# Shaping a nanobody against a bacterial YCII-related protein

An arginine stands out on the mostly helical site of this target, a bacterial YCII-related domain-containing protein: the starting nanobody meets it with a hydrogen bond, a salt bridge and aromatic packing all at once. Every structure and outcome here comes from computer prediction, not measurement, and real binding may differ.

Target sequence: MHFTLTYTYASDYLEKREAVRPIHLRYAWAAADRGELVLGGAVGDPPAEGLLVFDVPDAAAVEAFAEADPYVLKGVVQSWRVEPWTTVVGPTAATPVRPDAE

Starting nanobody: EVQLLESGGGEVQPGGSLRLSCAASGFIESYDVMSWYRQAPGKQREWVSTILDRGKTRYAESVKGRFTISRDNAKNTLYLQMSSLRAEDTAVYYCAKSIFYLEESGEWRMGEYWGQGTLVTVKP

Co-folded model of the target and the binder:
């Protein structure tokens, strides 16, 4: 199942993230290497949010990820939320819906 | 440098209980996160439970209310108390430890470590 994890960055995140971002990236890549994290990055220009997409059986795994994330623990992220994401279009959609193609 | 060794697996009847232990060696004074994962035959490894450095816990929905994760920092040991066991709980159980530490240079580092696993079999 797909889930979104949305991070809202703290107003001073640029100052805070310089020291924390390398360890956050290693943490996130470990989840990706386990097959849990599919895609992650910053949203907006300039960014105010982070978006991470997970493929895991339930939301609790994503909540555990967020709570242990150096970005959350060191205050780069002000708040976060997890939502299920029903993916129906794309080569990696969890529940592909193709209308009559032939 | 960090080594993890699981123990406490075995055979049990449905509805039974087991306690898994994970002894850690090579402690570094740092922030860490410890987790249990499991892998049933022919299936992908799945997350079971996590305990944070400050003791907050999370559980997979499939085990919530039946499994309890805990840690003893003095013994550097992670536990998984399993009760009301079912056939679908049969798997090799792995402990994992993520360590976040500050080098003398001032840079944060991260390491992820895994044990070899302990088999839990719930008889039909």
């Amino acid at each position: 199942m797909h889930f979104t994890l949305t991070y809202t960055y703290a107003s001073d995140y640029l100052e805070k993230r310089e020291a924390v971002r390398p360890i956050h990236l290693r943490y996130a890549w470990a989840a990706a290497d386990r097959g849990e994290l599919v895609l992650g990055g910053a949203v907006g220009d300039p960014p105010a949010e982070g978006l991470l997409v997970f493929d895991v059986p339930d939301a609790a795994a994503v909540e555990a990820f967020a709570e242990a994330d150096p970005y959350v623990l060191k205050g780069v992220v002000q708040s976060w939320r997890v939502e299920p994401w029903t993916t129906v279009v794309g080569p990696t959609a969890a529940t592909p819906v193709r209308p009559d193609a032939e | 440098e960090v080594q993890l060794l699981e123990s406490g697996g075995g055979e049990v009847q449905p509805g039974g209980s087991l306690r898994l232990s994970c002894a850690a060696s090579g402690f570094i004074e740092s922030y860490d996160v410890m987790s249990w994962y499991r892998q049933a035959p022919g299936k992908q490894r799945e997350w079971v439970s996590t305990i944070l450095d400050r003791g907050k816990t999370r559980y997979a929905e499939s085990v919530k209310g039946r499994f309890t994760i805990s840690r003893d920092n003095a013994k550097n040991t992670l536990y998984l108390q399993m009760s009301s066991l079912r056939a679908e709980d049969t798997a090799v159980y792995y402990c994992a430890k993520s360590i976040f530490y500050l080098e003398e240079s001032g840079e944060w580092r991260m390491g992820e470590y895994w044990g070899q696993g302990t088999l839990v079999t719930v008889k039909p």

Numbering runs sequentially along each chain, without an antibody scheme. The arginine is target R34, and its binder partners are Y37, E112 and W114. Elsewhere, the binder's CDR3 loop covers a largely nonpolar patch around target I23 and Y27, while CDR2 faces the helix bearing target E63, A64 and E67. Each candidate is built on, and compared with, the best design so far, called the incumbent.

## F100G

Binder F100, in CDR3, rests against target I23, Y27 and P70. What happens when glycine takes its place?

Result: The calculation disfavors the substitution, and the starting design remains the incumbent. The candidate cannot be placed reliably on the target. Glycine probably leaves the nonpolar patch uncovered and may also loosen the loop.

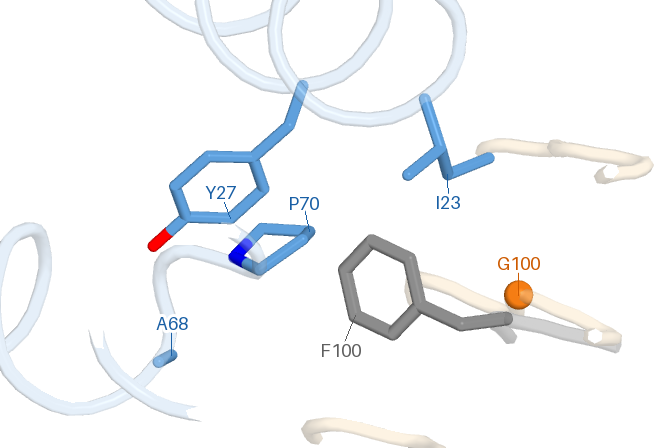
F100G is shown with the old side chain in gray, the new residue in orange, and target I23, Y27, A68 and P70 in blue. Each close-up shows one of several predicted models, with close polar atoms joined by dashes; the description keeps to bonds found in a majority of the models.

## L52Y

In CDR2, binder L52 lies against target E67. How does tyrosine fare here?

Result: It is predicted to be harmful, and no dependable arrangement of the complex emerges. The longer, rigid ring may not fit the space that leucine occupies beside the helix.

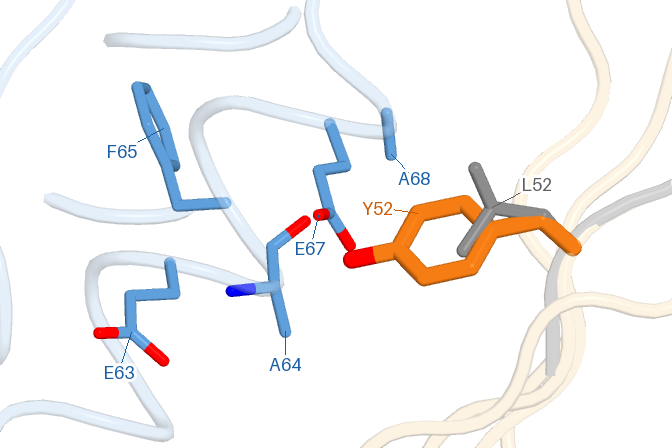
L52Y is laid onto the earlier design's pose, near target E63, A64, E67 and A68.

## Y59A

Binder Y59, also in CDR2, only grazes target A60. What follows from trimming it to alanine?

Result: The substitution is predicted to be harmless but brings no gain, so it is not kept. Alanine grazes target A60 too, suggesting that the ring adds little to the interface.

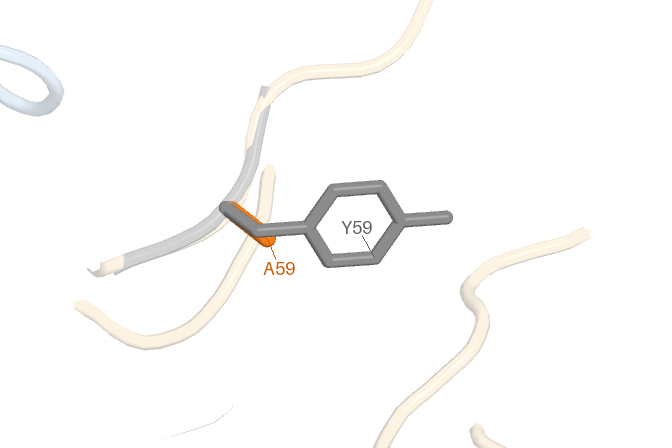
Y59A is shown with no target residue close enough to draw.

## E112D

Binder E112, in CDR3, forms a salt bridge with target R34. How does aspartate, with the same charge, compare?

Result: Aspartate is disfavored by the calculation, and the binder's position becomes uncertain. Being one carbon shorter, it probably reaches the arginine less well.

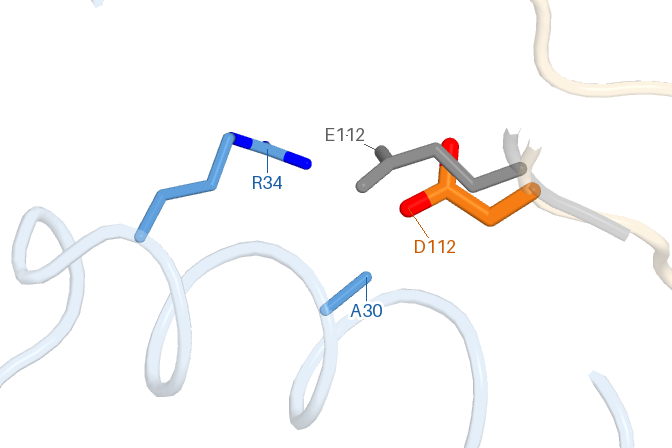
E112D appears beside target A30 and R34.

## Y31L

Binder Y31, in CDR1, leans on target L73. What does leucine do in this position?

Result: The prediction is essentially unchanged, and the incumbent stays. Leucine makes only faint contact with target L73, so close packing here seems to matter little.

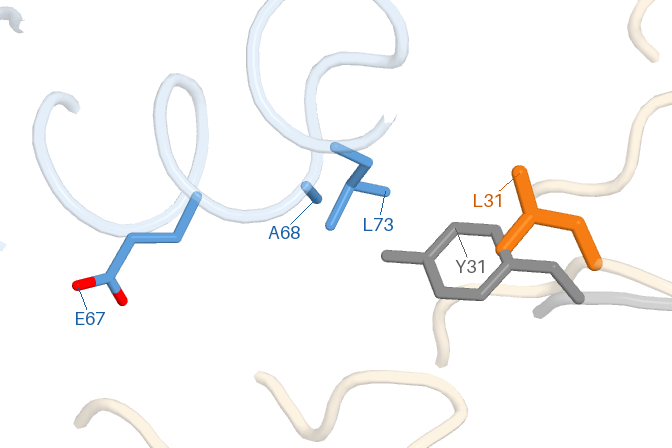
Y31L is drawn with target E67, A68 and L73.

## V33T

Binder V33, in CDR1, sits against target A68. What is the effect of threonine, which swaps a methyl group for a hydroxyl?

Result: The calculation has no preference, and valine is retained. Contact with target A68 becomes slight, but threonine's similar branched shape may be enough to fill the position.

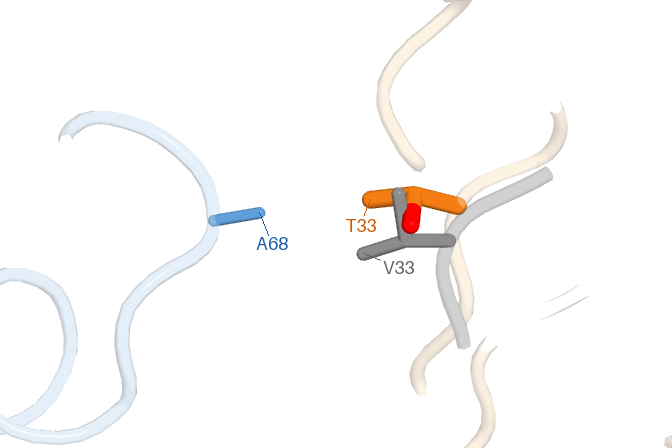
V33T is shown opposite target A68.

## M110V

Binder M110, in CDR3, lies along target R26 and Y27. How does the design respond to valine?

Result: Valine is predicted to be harmful, leaving no trustworthy model of the complex. Short and branched, it probably cannot follow those target side chains as flexible methionine does.

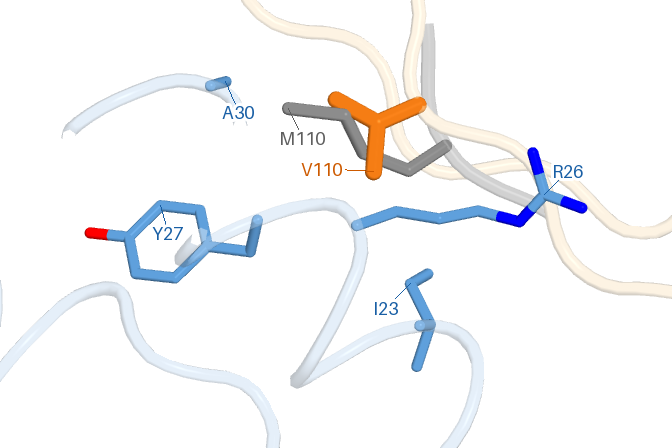
M110V appears among target I23, R26, Y27 and A30.

## L52E

Binder L52 contacts target E67 from CDR2. What happens when it becomes glutamate?

Result: The calculation disfavors this candidate and finds no reliable placement for it. A likely reason is that a nonpolar contact gives way to a negative charge beside the negative target E67.

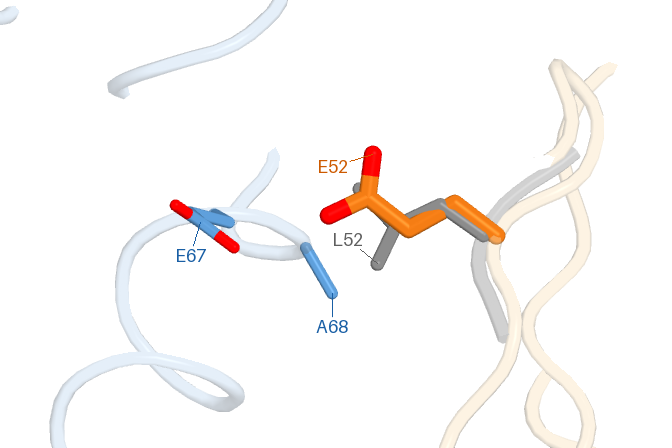
L52E is overlaid on the earlier design's pose, with target E67 and A68.

## M110L

Leucine is close to methionine in size. How does it serve at binder M110, against target R26 and Y27?

Result: It is disfavored by the calculation, with the binding geometry left unresolved. Taken with valine, this suggests that nonpolar bulk is not enough and that the position suits a long, unbranched chain.

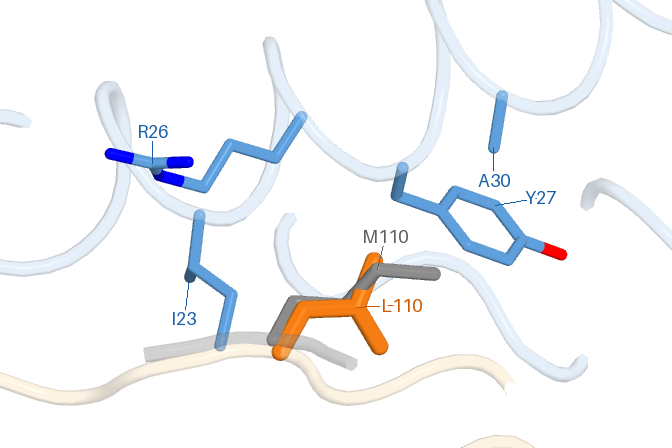
M110L is drawn with target I23, R26, Y27 and A30.

## W108I

Binder W108, in CDR3, presses against target I23 and K74. What comes of changing it to isoleucine?

Result: The change is predicted to be harmful, and the candidate has no well-defined position on the target. Isoleucine is presumably too small to span both residues as the broad tryptophan ring does.

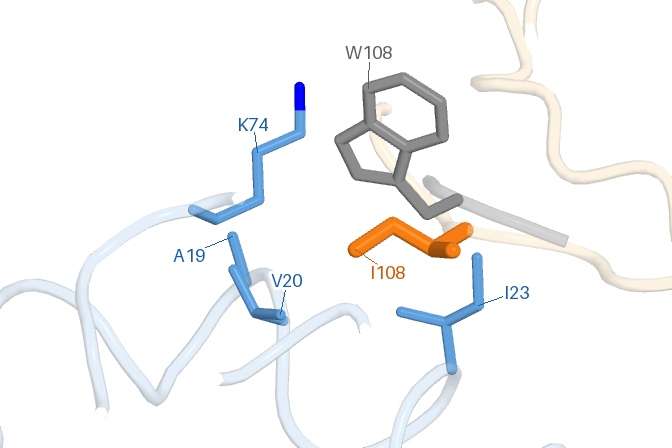
W108I is laid onto the earlier design's pose, near target A19, V20, I23 and K74.

## Y59D

Binder Y59 brushes target A60 from CDR2. What does a negatively charged aspartate do there?

Result: It is predicted to be harmless, without displacing the incumbent. The light touch on target A60 persists. With alanine also tolerated, the position appears peripheral.

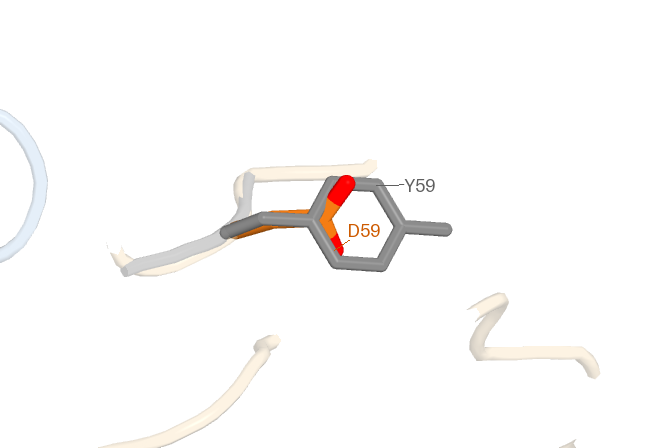
Y59D is shown without target residues, as none lies near enough.

## V33A

Binder V33 meets target A68 from CDR1. How does alanine compare?

Result: The calculation disfavors alanine and yields no dependable complex. Since threonine is tolerated, the size or branching of this side chain probably matters more than its being wholly nonpolar.

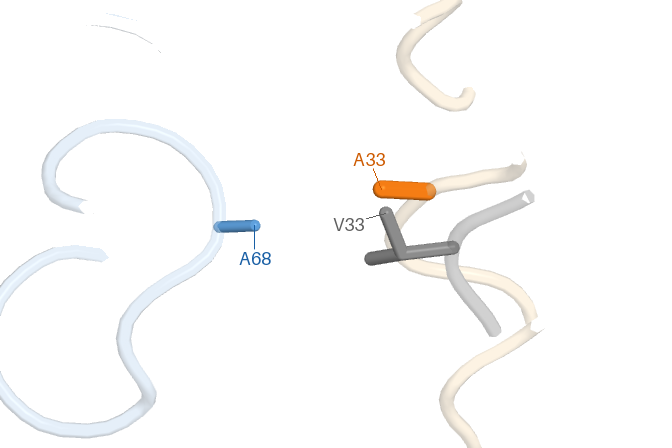
V33A appears next to target A68.

## R58F

Binder R58, in CDR2, rests on target E63 and A64 and forms salt bridges with target E63 and E67. What happens with phenylalanine in its place?

Result: The substitution is strongly favored by the calculation, and this candidate becomes the incumbent. The salt bridges from this position vanish, and the ring lies across target E63, A64 and E67. The small alanine and the carbon stems of the glutamates plausibly make a shelf for a flat ring, whereas exposed salt bridges often contribute little because water competes for the charges.

Other contacts shift as well. Binder Y37 now nestles against target E36, and binder E61 comes near the like-charged target D58. Binder V33 loses its packing with target A68, as does binder W47 with target A64.

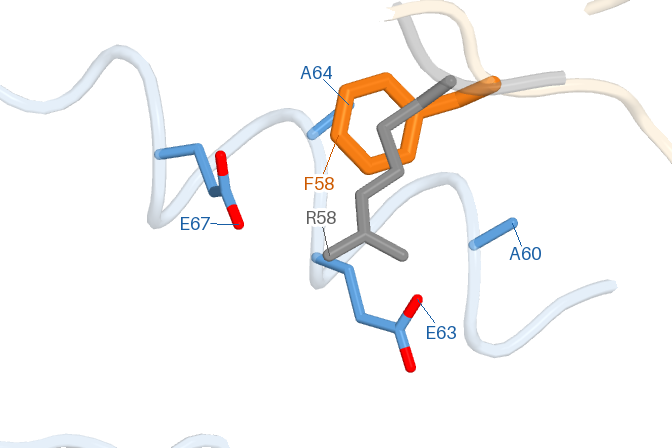
R58F is shown with target A60, E63, A64 and E67.

## E103D

Binder E103, in CDR3, has no consistent contact with the target. How does the incumbent, now carrying R58F, respond to aspartate there?

Result: The substitution is predicted to be neutral and is not carried forward. Aspartate makes no lasting contact either. Unlike at binder position 112, shortening the side chain apparently has no salt bridge to disturb.

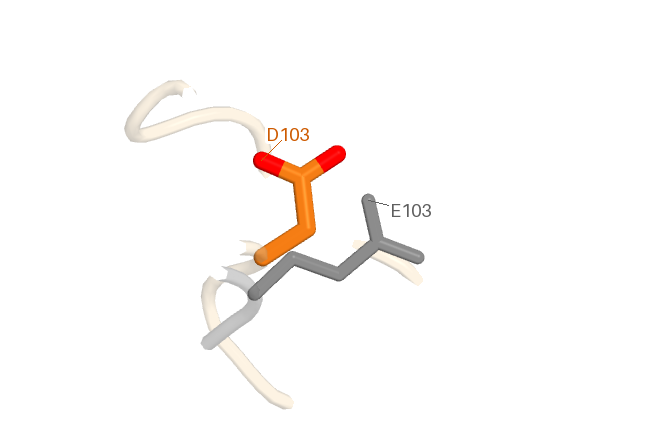
E103D is shown with no target residue within drawing range.

## L52W

In the incumbent, binder L52 only skims target A64, E67 and A68. What is the effect of tryptophan?

Result: Tryptophan is predicted to be very harmful, and no credible docking emerges. Together with tyrosine, it suggests that large rings crowd this spot. Light contact need not mean spare room.

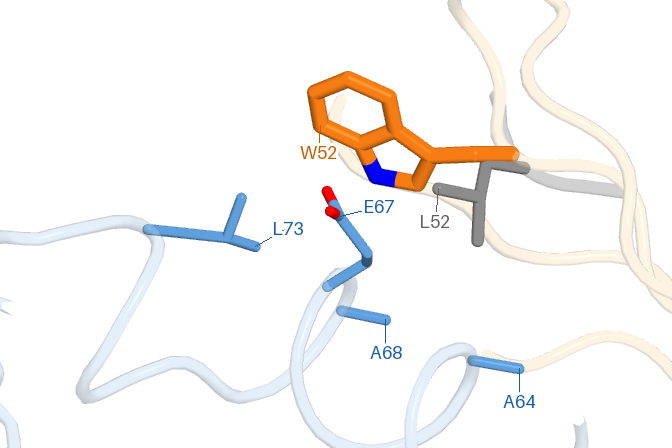
L52W appears with target A64, E67, A68 and L73.

## S98I

Binder S98, at the base of CDR3, makes no stable contact with the target. How does isoleucine fare?

Result: It is predicted to be helpful, making R58F+S98I the incumbent. Isoleucine lightly touches target Y27 and R34, and binder V33 regains its packing against target A68. The new side chain may fill a gap or steady the loop, though such faint contacts do not fully explain the gain.

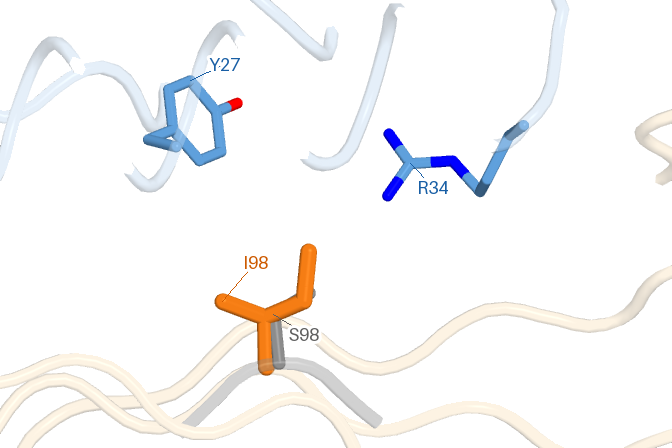
S98I is drawn beside target Y27 and R34.

## R54H

Binder R54, in CDR2, forms a salt bridge with target E67 in the incumbent. What follows from substituting histidine?

Result: The calculation rates the two about equally, so arginine stays. Histidine has no persistent target contact. The bridge seems dispensable, perhaps because binder K56 also pairs with target E67 in the incumbent.

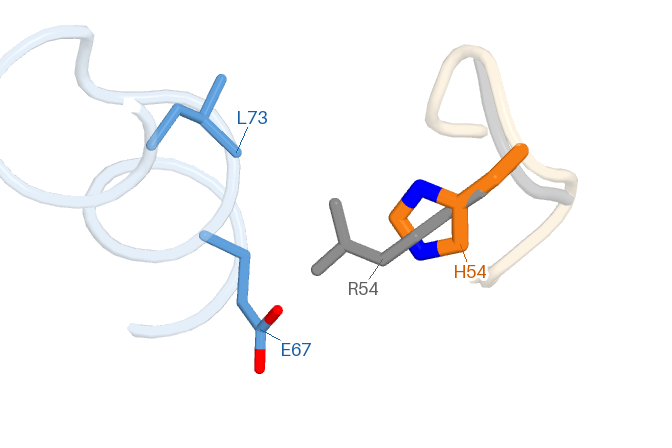
R54H is shown near target E67 and L73.

## R58F+S98I

The best design overall carries R58F+S98I. The calculation favors it by a wide margin over the start and models its interface with confidence.

Final nanobody: EVQLLESGGGEVQPGGSLRLSCAASGFIESYDVMSWYRQAPGKQREWVSTILDRGKTFYAESVKGRFTISRDNAKNTLYLQMSSLRAEDTAVYYCAKIIFYLEESGEWRMGEYWGQGTLVTVKP

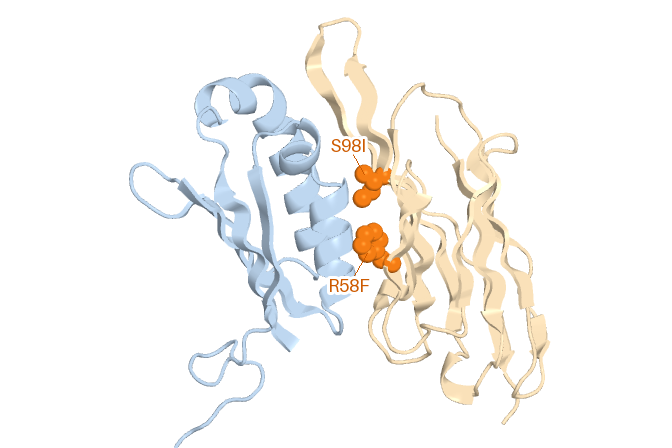
The whole final complex shows the target in pale blue and the binder in pale orange, with the R58F and S98I side chains as orange spheres.

## What this target wants from a binder

The predictions favor broad nonpolar coverage of the patch around target I23 and Y27, supplied by aromatic binder F100 and W108 and by long, unbranched M110. At target R34 they favor the reach of glutamate at binder position 112, with isoleucine preferred to serine at nearby position 98. Binder framework residues Y37 and W114 also meet that arginine, and binder W47 covers target A60 and A61, though no candidate tests them.

On the helix bearing target E63, A64 and E67, the predictions strongly prefer phenylalanine to arginine at binder position 58, despite the acidic surroundings. They also favor leucine at binder position 52, and valine or threonine at 33. Binder positions 31, 54, 59 and 103 tolerate the substitutions tried.

The binder changes to avoid, by these predictions, are large rings or a negative charge at 52, short or branched replacements for methionine at 110, and smaller side chains at 33, 100, 108 and 112.